Engineer: The target is the repressor LexA from Maledivibacter halophilus, possibly a single domain of it: MKLNDCHVNLYKAIKEYHTDNGYSPTVRELKDMCNYKSTSTVHGHLKVLEKAGYIEIGKRKSRSIKLL

The starting binder is an antibody Fv, numbered sequentially along each chain: VH: QVQLQQSAAELARPGASVKMSCKASGYDIDDYAMHWIKQRPGQGLEWIGYIDLIINDIEYNQKFRDKTTLTADKSSSTAYMQLSSLTSEDSAVYYCARFDNILRVNAYWGQGTLVTVSA VL: QAVVTQESALTTSPGETVTLTCRSSTGAITEDDHPNWVQEKPDHLFTGLIGGTSKRVPGVPARFSGSLIGDKAALTITGAQTEDEAIYFCALTHQYRSVFGGGTKLTVL

Backbone model:
Amino acid sequence: MKLNDCHVNLYKAIKEYHTDNGYSPTVRELKDMCNYKSTSTVHGHLKVLEKAGYIEIGKRKSRSIKLL
Amino acid sequence: QVQLQQSAAELARPGASVKMSCKASGYDIDDYAMHWIKQRPGQGLEWIGYIDLIINDIEYNQKFRDKTTLTADKSSSTAYMQLSSLTSEDSAVYYCARFDNILRVNAYWGQGTLVTVSA
Amino acid sequence: QAVVTQESALTTSPGETVTLTCRSSTGAITEDDHPNWVQEKPDHLFTGLIGGTSKRVPGVPARFSGSLIGDKAALTITGAQTEDEAIYFCALTHQYRSVFGGGTKLTVL
């Protein structure tokens, strides 16, 4: 299972956000933190991280990313 | 065919350091996190920490944070754990184990490295 | 910090069904605790059995199963065999940080 630098950077942003705040970032916050152009790119990377077993994306619309 | 081969037993004096190895074969060390676990006789298992080369991440149990350094060498497929400032409390068998992110378990374990700290 | 508690010892016979349990000091064990099970045989031979509550590690015999029963995680051996005599540890794992139980010594007579 392979992750690229974009996936790793996104995961580290999620982890840092949880450490700093105690709750999940939003997809829009991740887009801005990681300097992506669109939220659809963030969603794609989140799905790869979920398949790799690093996160779980919850059913709520917002702030639903769990670190596993 | 997955195998984790750990280095030989260590005999050390209090205050010294030891560095042990865990050589992985049958898989790519870049594809799984390596966890380290301590077992003292009659006291069960304590999780020490992990090194994850997939995401370049290292985490420690706070109890072991100031005592333990985890490293890995991708070219030799070997993970390392160094224990410093040894005391008699460090006498134990130490295991490396390959963690499976999907199954959420340490599926394959090394045979253990016995560390004996003796005055 | 959670304290994970297991039976100290259990005895069973070949062919019998035995269930080992795992309890957390912080409350009911759920899927989010990722209860998992490892087996220790002599001498210091560890293998993973069950992860994510109920998922068997490839190669683990089908007689081993994992579940949640009430507030506890459980490892059930259906049709125990003499080679199942071992120490069984459960662990709860959060963000890769594992807390192990004290282990259950299973004797098969």

Where does it sit?

Analyst: Against the target's helical residues Val8, Tyr11, Lys12, Lys15 and Ala52, loop residues Leu3, Gly53, Tyr54 and Leu68, and strand residues Lys66 and Leu67. Heavy-chain CDR-H2 and CDR-H3 make most contacts, assisted by CDR-L1 and CDR-L3. Every structure and effect here is computed, with no experimental confirmation.

Engineer: With that design as the baseline, take heavy-chain E59P+N101Y. Glu59 forms a salt bridge with target Lys15, while Asn101 packs against Gly53 and hydrogen-bonds to Tyr54 and the Ala52 backbone.

Analyst: Predicted affinity falls sharply, and no reliable pose emerges. Proline cannot pair with lysine and tyrosine may crowd the target loop, but either mutation could be responsible.

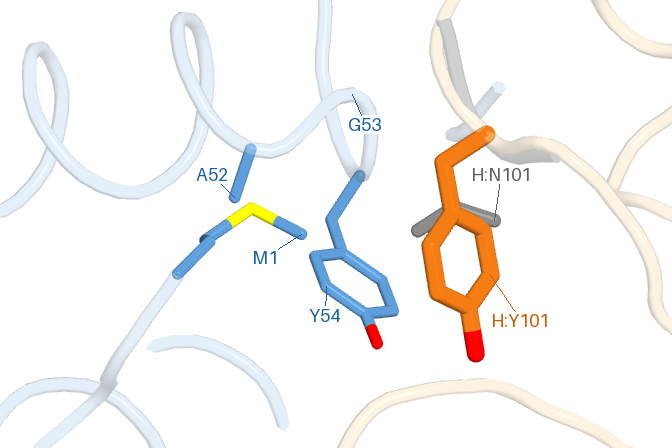
Heavy-chain N101Y overlaid on the baseline pose near target Ala52, Gly53 and Tyr54, with the old side chain gray, the new one orange and target residues blue. Throughout, dashed lines are the polar contacts of just the one model drawn; the text goes by what most predictions agree on, which may be fewer bonds.

Engineer: What about heavy-chain D31L+D57N+N101S? Asp31 grazes target Met1, Asp57 pairs with Lys15, and Asn101 holds the Ala52–Tyr54 loop.

Analyst: The calculation strongly disfavors it and cannot place the antibody confidently. Asn57 lacks the charge, and Ser101 may be too short for the original hydrogen bonds.

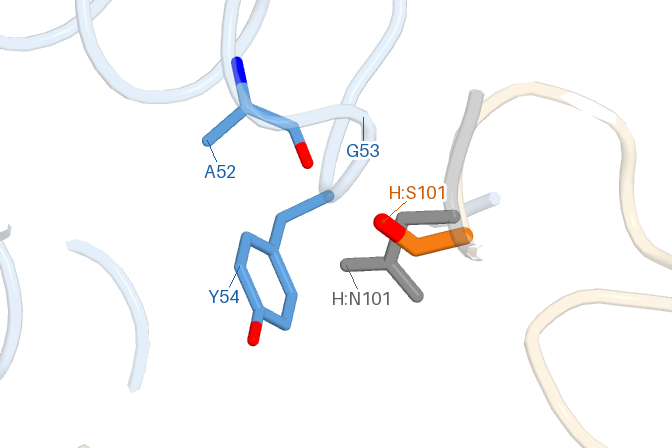
Heavy-chain N101S overlaid on the baseline pose by target Ala52, Gly53 and Tyr54.

Engineer: And heavy-chain I54V+N56D+N101H? Ile54 rests on target Leu3 and Tyr54, Asn56's backbone bonds to Lys12, and Asn101 bonds to Ala52 and Tyr54.

Analyst: That is expected to hurt. Val54 and His101 still pack, but His101 makes neither hydrogen bond, and the backbones of heavy-chain 55 and 56 release target Lys12. Those losses probably outweigh a new bond from light-chain Tyr96 to the target's Tyr54 backbone.

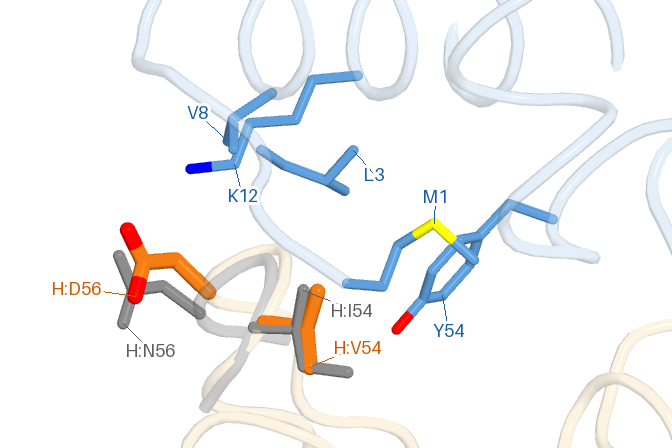
Heavy-chain I54V+N56D beside target Leu3, Val8, Lys12 and Tyr54.

Engineer: Consider heavy-chain N56T+E59H+I102T. Asn56 and Glu59 engage target Lys12 and Lys15; Ile102 brushes Lys51, Ala52 and Gly53.

Analyst: Predicted affinity drops steeply, leaving no trustworthy pose. Removing the acid facing Lys15 is a plausible cause, though it isn't isolated.

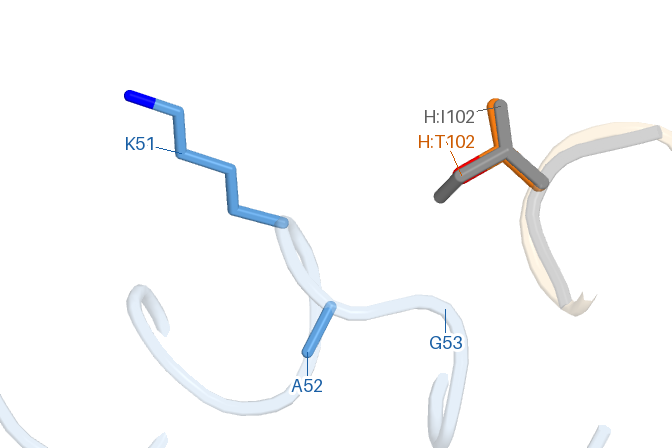
Heavy-chain I102T near target Lys51, Ala52 and Gly53.

Engineer: How does heavy-chain I55R+R104K fare? Ile55 lies against target Val8, Tyr11 and Tyr54, its backbone bonded to Lys12. Arg104 packs on Leu68 and bonds to the Gly53 and Leu68 backbones.

Analyst: It is heavily disfavored by the calculation, with no dependable pose. Arg55 would bring positive charge to a hydrophobic patch beside lysines, and Lys104 lacks arginine's broad hydrogen-bonding head.

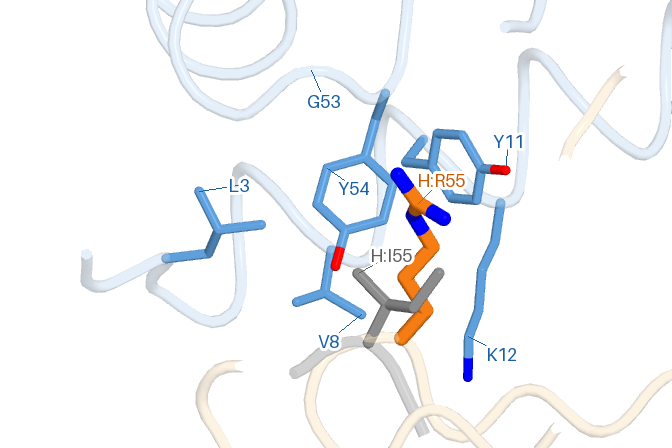
Heavy-chain I55R overlaid on the baseline pose among target Val8, Tyr11, Lys12 and Tyr54.

Engineer: Take heavy-chain D31V+I55L with light-chain Y96S. Asp31 skims target Met1, Ile55 covers Val8, Tyr11 and Tyr54, and Tyr96 also leans on Tyr54.

Analyst: Predicted affinity falls. Leu55 keeps its contacts except target Val8, while Val31 and Ser96 make only glancing ones. Heavy-chain Ile54 leaves target Tyr54, and Asn101 loses its bond to Ala52. The cost may be this general loosening.

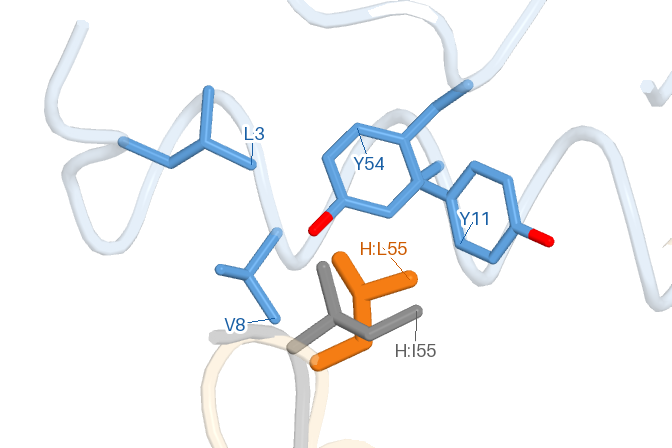
Heavy-chain I55L with target Leu3, Val8, Tyr11 and Tyr54.

Engineer: What of heavy-chain D31S+I54N? Asp31 has that faint contact with target Met1, and Ile54 packs against Leu3 and Tyr54.

Analyst: The calculation favors this mutant, which becomes the baseline. Asn54 still packs on target Leu3 and adds hydrogen bonds to Tyr54 and the Met1 and Leu3 backbones. Ser31 only grazes Lys2, and heavy-chain Ile55 leaves Val8. An amide plausibly suits exposed backbone, although the two mutations aren't separated.

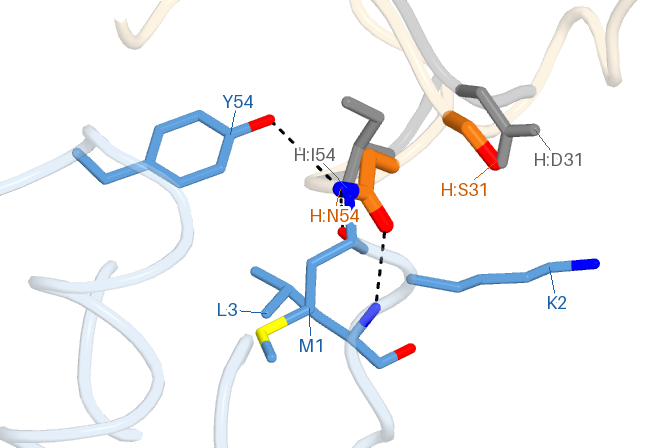
Heavy-chain D31S+I54N by target Met1, Lys2, Leu3 and Tyr54.

Engineer: From there, heavy-chain N54S+I102Y? Asn54 makes those new bonds, and Ile102 lightly touches target Lys51 through Gly53.

Analyst: It is expected to hurt. Ser54 loses the hydrogen bonds and Tyr102 finds no stable contact, though heavy-chain Ile55 picks up target Leu3 and Val8. Serine is probably too short to replace the amide.

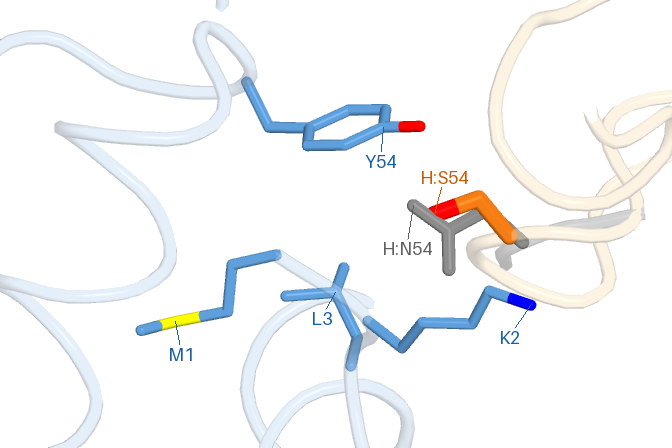
Heavy-chain N54S near target Met1, Leu3 and Tyr54.

Engineer: And heavy-chain D52E+D57Y? Asp52 packs against and hydrogen-bonds to target Tyr54; Asp57 pairs with Lys15.

Analyst: Predicted affinity falls a long way. Glu52 keeps both interactions, but Tyr57 merely rests against target Lys15. Heavy-chain Glu59 loses its salt bridge too, and Asn56 its bond to Lys12. Leaving Lys15 unpaired is the likeliest cost.

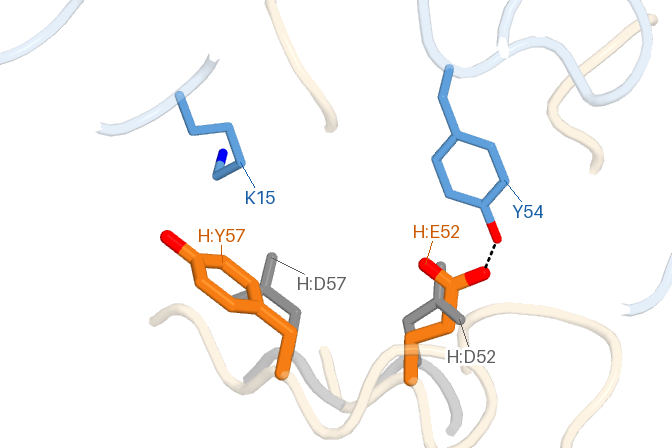
Heavy-chain D52E+D57Y with target Lys15 and Tyr54.

Engineer: Consider heavy-chain D30E with light-chain Y96M. In this baseline, Asp30 packs and forms a salt bridge with target Lys2, and Tyr96 contacts Tyr54 and Leu68.

Analyst: Predicted affinity rises, and both mutations join the baseline. Glu30 keeps the Lys2 contacts, Met96 just brushes target Leu68, and heavy-chain Asn101 gains a hydrogen bond to target Tyr54. That bond may contribute, but the contacts don't clearly explain the gain.

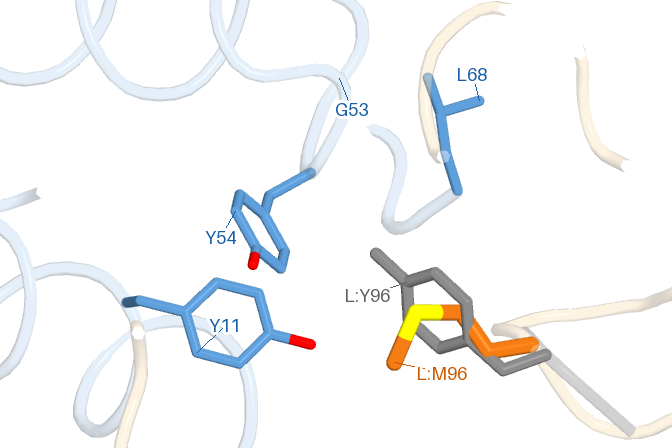
Light-chain Y96M near target Tyr11, Gly53, Tyr54 and Leu68.

Engineer: What about heavy-chain Y50T+A107V with light-chain H94Q? Tyr50 grazes target Lys15, and the other two have no lasting target contact.

Analyst: This is expected to help, so all three carry forward. Thr50 and Val107 make no stable contact, and Gln94 skims target Leu68. Elsewhere, light-chain Asp32 packs on target Lys66, light-chain His34 packs on Leu68, and light-chain Gln95 trades packing on Leu68 for a backbone hydrogen bond. The benefit seems indirect, perhaps from a reseated light chain.

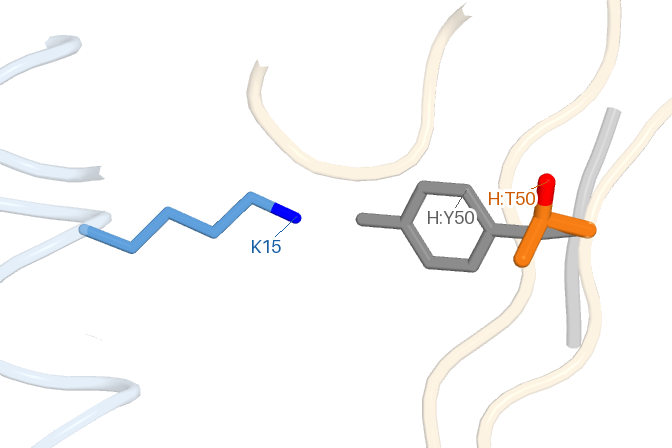
Heavy-chain Y50T beside target Lys15.

Engineer: Take heavy-chain D52R+E59W, where Asp52 bonds to target Tyr54 and Glu59 pairs with Lys15.

Analyst: The calculation disfavors it by a wide margin. Arg52 hydrogen-bonds to target Tyr11 instead, and Trp59 packs on Lys15 and Leu67. Heavy-chain Asn54 loses its bonds to Met1 and Leu3. Added bulk apparently cannot replace the acids on this lysine-rich face.

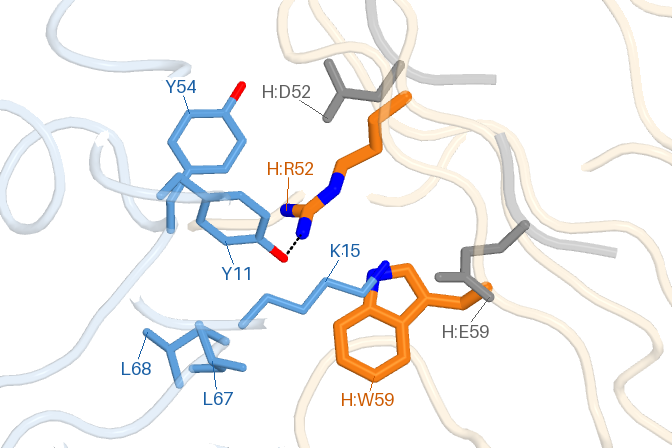
Heavy-chain D52R+E59W among target Tyr11, Lys15, Tyr54 and Leu67.

Engineer: And heavy-chain E59R+R104L? Glu59 holds target Lys15, while Arg104 bonds to the Gly53 backbone and packs on Leu68.

Analyst: Predicted affinity falls. Arg59 hydrogen-bonds to target Tyr11 but puts positive charge next to Lys15, Leu104 loses contact, and the backbone bonds to Lys12 disappear. Repulsion and a lost anchor could both contribute.

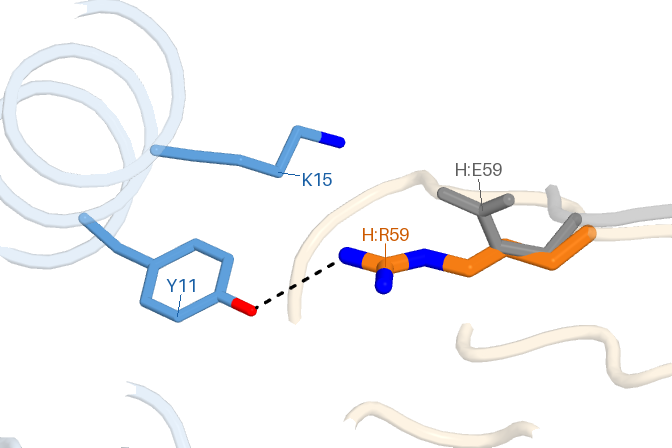
Heavy-chain E59R near target Tyr11 and Lys15.

Engineer: How about heavy-chain E30N+D52Y+E59D? The old residues engage target Lys2, Tyr54 and Lys15, respectively.

Analyst: It is expected to hurt considerably. Asn30 and Asp59 make no stable contact, and Tyr52 packs on target Tyr54 without the hydrogen bond. Asp59 keeps the charge yet misses Lys15, suggesting that reach matters too.

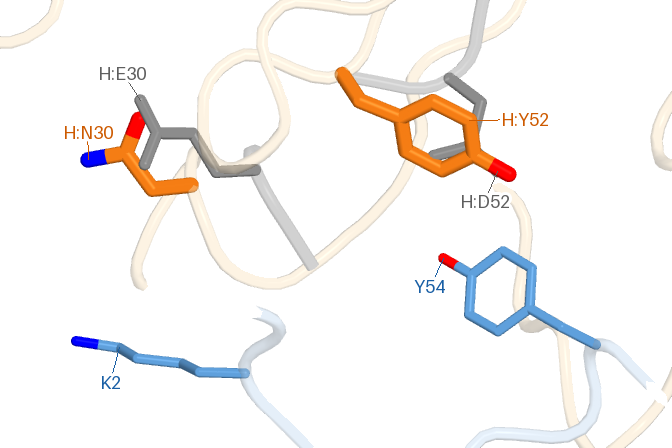
Heavy-chain E30N+D52Y with target Lys2 and Tyr54.

Engineer: Consider heavy-chain N101K+R104N. These positions bond to the backbones of target Ala52 and Gly53, and Arg104 also rests on Leu68.

Analyst: Predicted affinity declines sharply. Lys101 still packs on the loop but bonds to the Leu68 backbone instead, and Asn104 loses contact. Heavy-chain Glu59 also releases target Lys15. The loop seems to need its hydrogen-bond partners precisely placed.

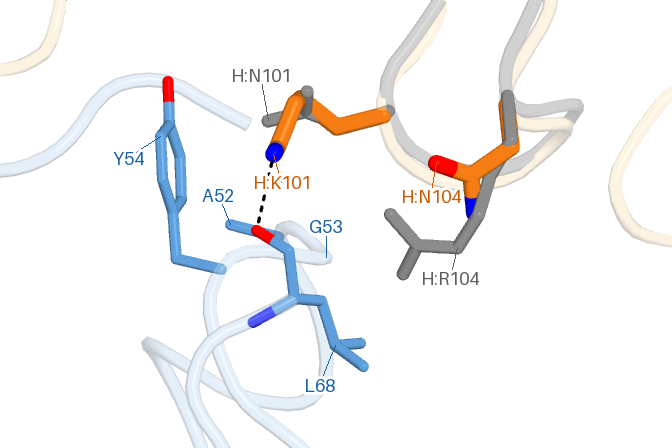
Heavy-chain N101K+R104N by target Ala52, Gly53, Tyr54 and Leu68.

Engineer: What of heavy-chain E30Q+I55F? Glu30 pairs with target Lys2; Ile55 packs on Tyr11 and Tyr54, its backbone bonded to Lys12.

Analyst: The calculation strongly disfavors it. Gln30 keeps packing but loses the salt bridge. Phe55 reaches target Leu3 and Val8 as well, yet both backbone bonds to Lys12 vanish, perhaps because the ring displaces CDR-H2.

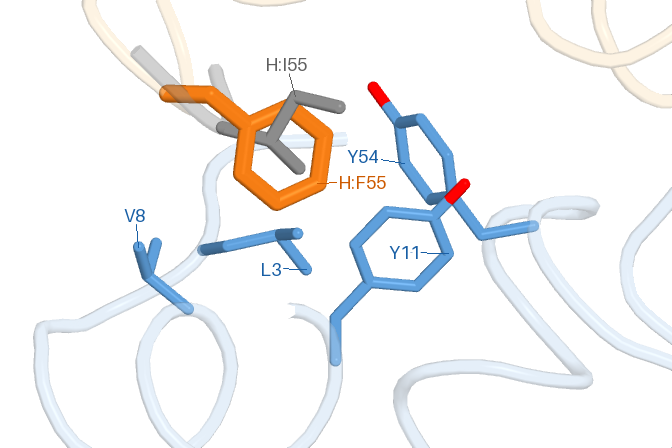
Heavy-chain I55F against target Leu3, Val8, Tyr11 and Tyr54.

Engineer: Which design is best overall?

Analyst: The one carrying heavy-chain D30E+D31S+Y50T+I54N+A107V and light-chain H94Q+Y96M. Its modelled interface is confident, and its predicted affinity is far above the starting design's.

Its sequence is: VH: QVQLQQSAAELARPGASVKMSCKASGYDIESYAMHWIKQRPGQGLEWIGTIDLNINDIEYNQKFRDKTTLTADKSSSTAYMQLSSLTSEDSAVYYCARFDNILRVNVYWGQGTLVTVSA VL: QAVVTQESALTTSPGETVTLTCRSSTGAITEDDHPNWVQEKPDHLFTGLIGGTSKRVPGVPARFSGSLIGDKAALTITGAQTEDEAIYFCALTQQMRSVFGGGTKLTVL

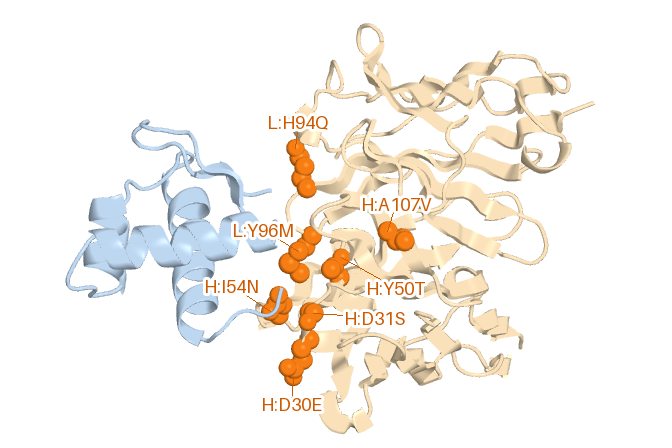
The final complex, with the target pale blue, the binder pale orange and side chains differing from the start as orange spheres.

Engineer: So what does this target want?

Analyst: The predictions favor acids facing its lysines: heavy-chain Asp28 and Glu30 at Lys2, heavy-chain Asp57 and Glu59 at Lys15, and light-chain Asp32 at Lys66. They also favor hydrogen bonds to its exposed backbone, from heavy-chain Asn54 at Met1 and Leu3, Asn101 at Ala52 and Arg104 at Gly53.

Around target Tyr54, they prefer a small acid at heavy-chain 52 and isoleucine at 55, which also covers Tyr11, with the backbones of 55 and 56 bonded to Lys12. Light-chain His34 and Gln95 hold the target's end at Leu67 and Leu68.

Because mutations come in groups, individual effects remain inferences. Still, the predictions argue against removing those acids, putting bulky or positive side chains into CDR-H2, or replacing heavy-chain Asn101 or Arg104.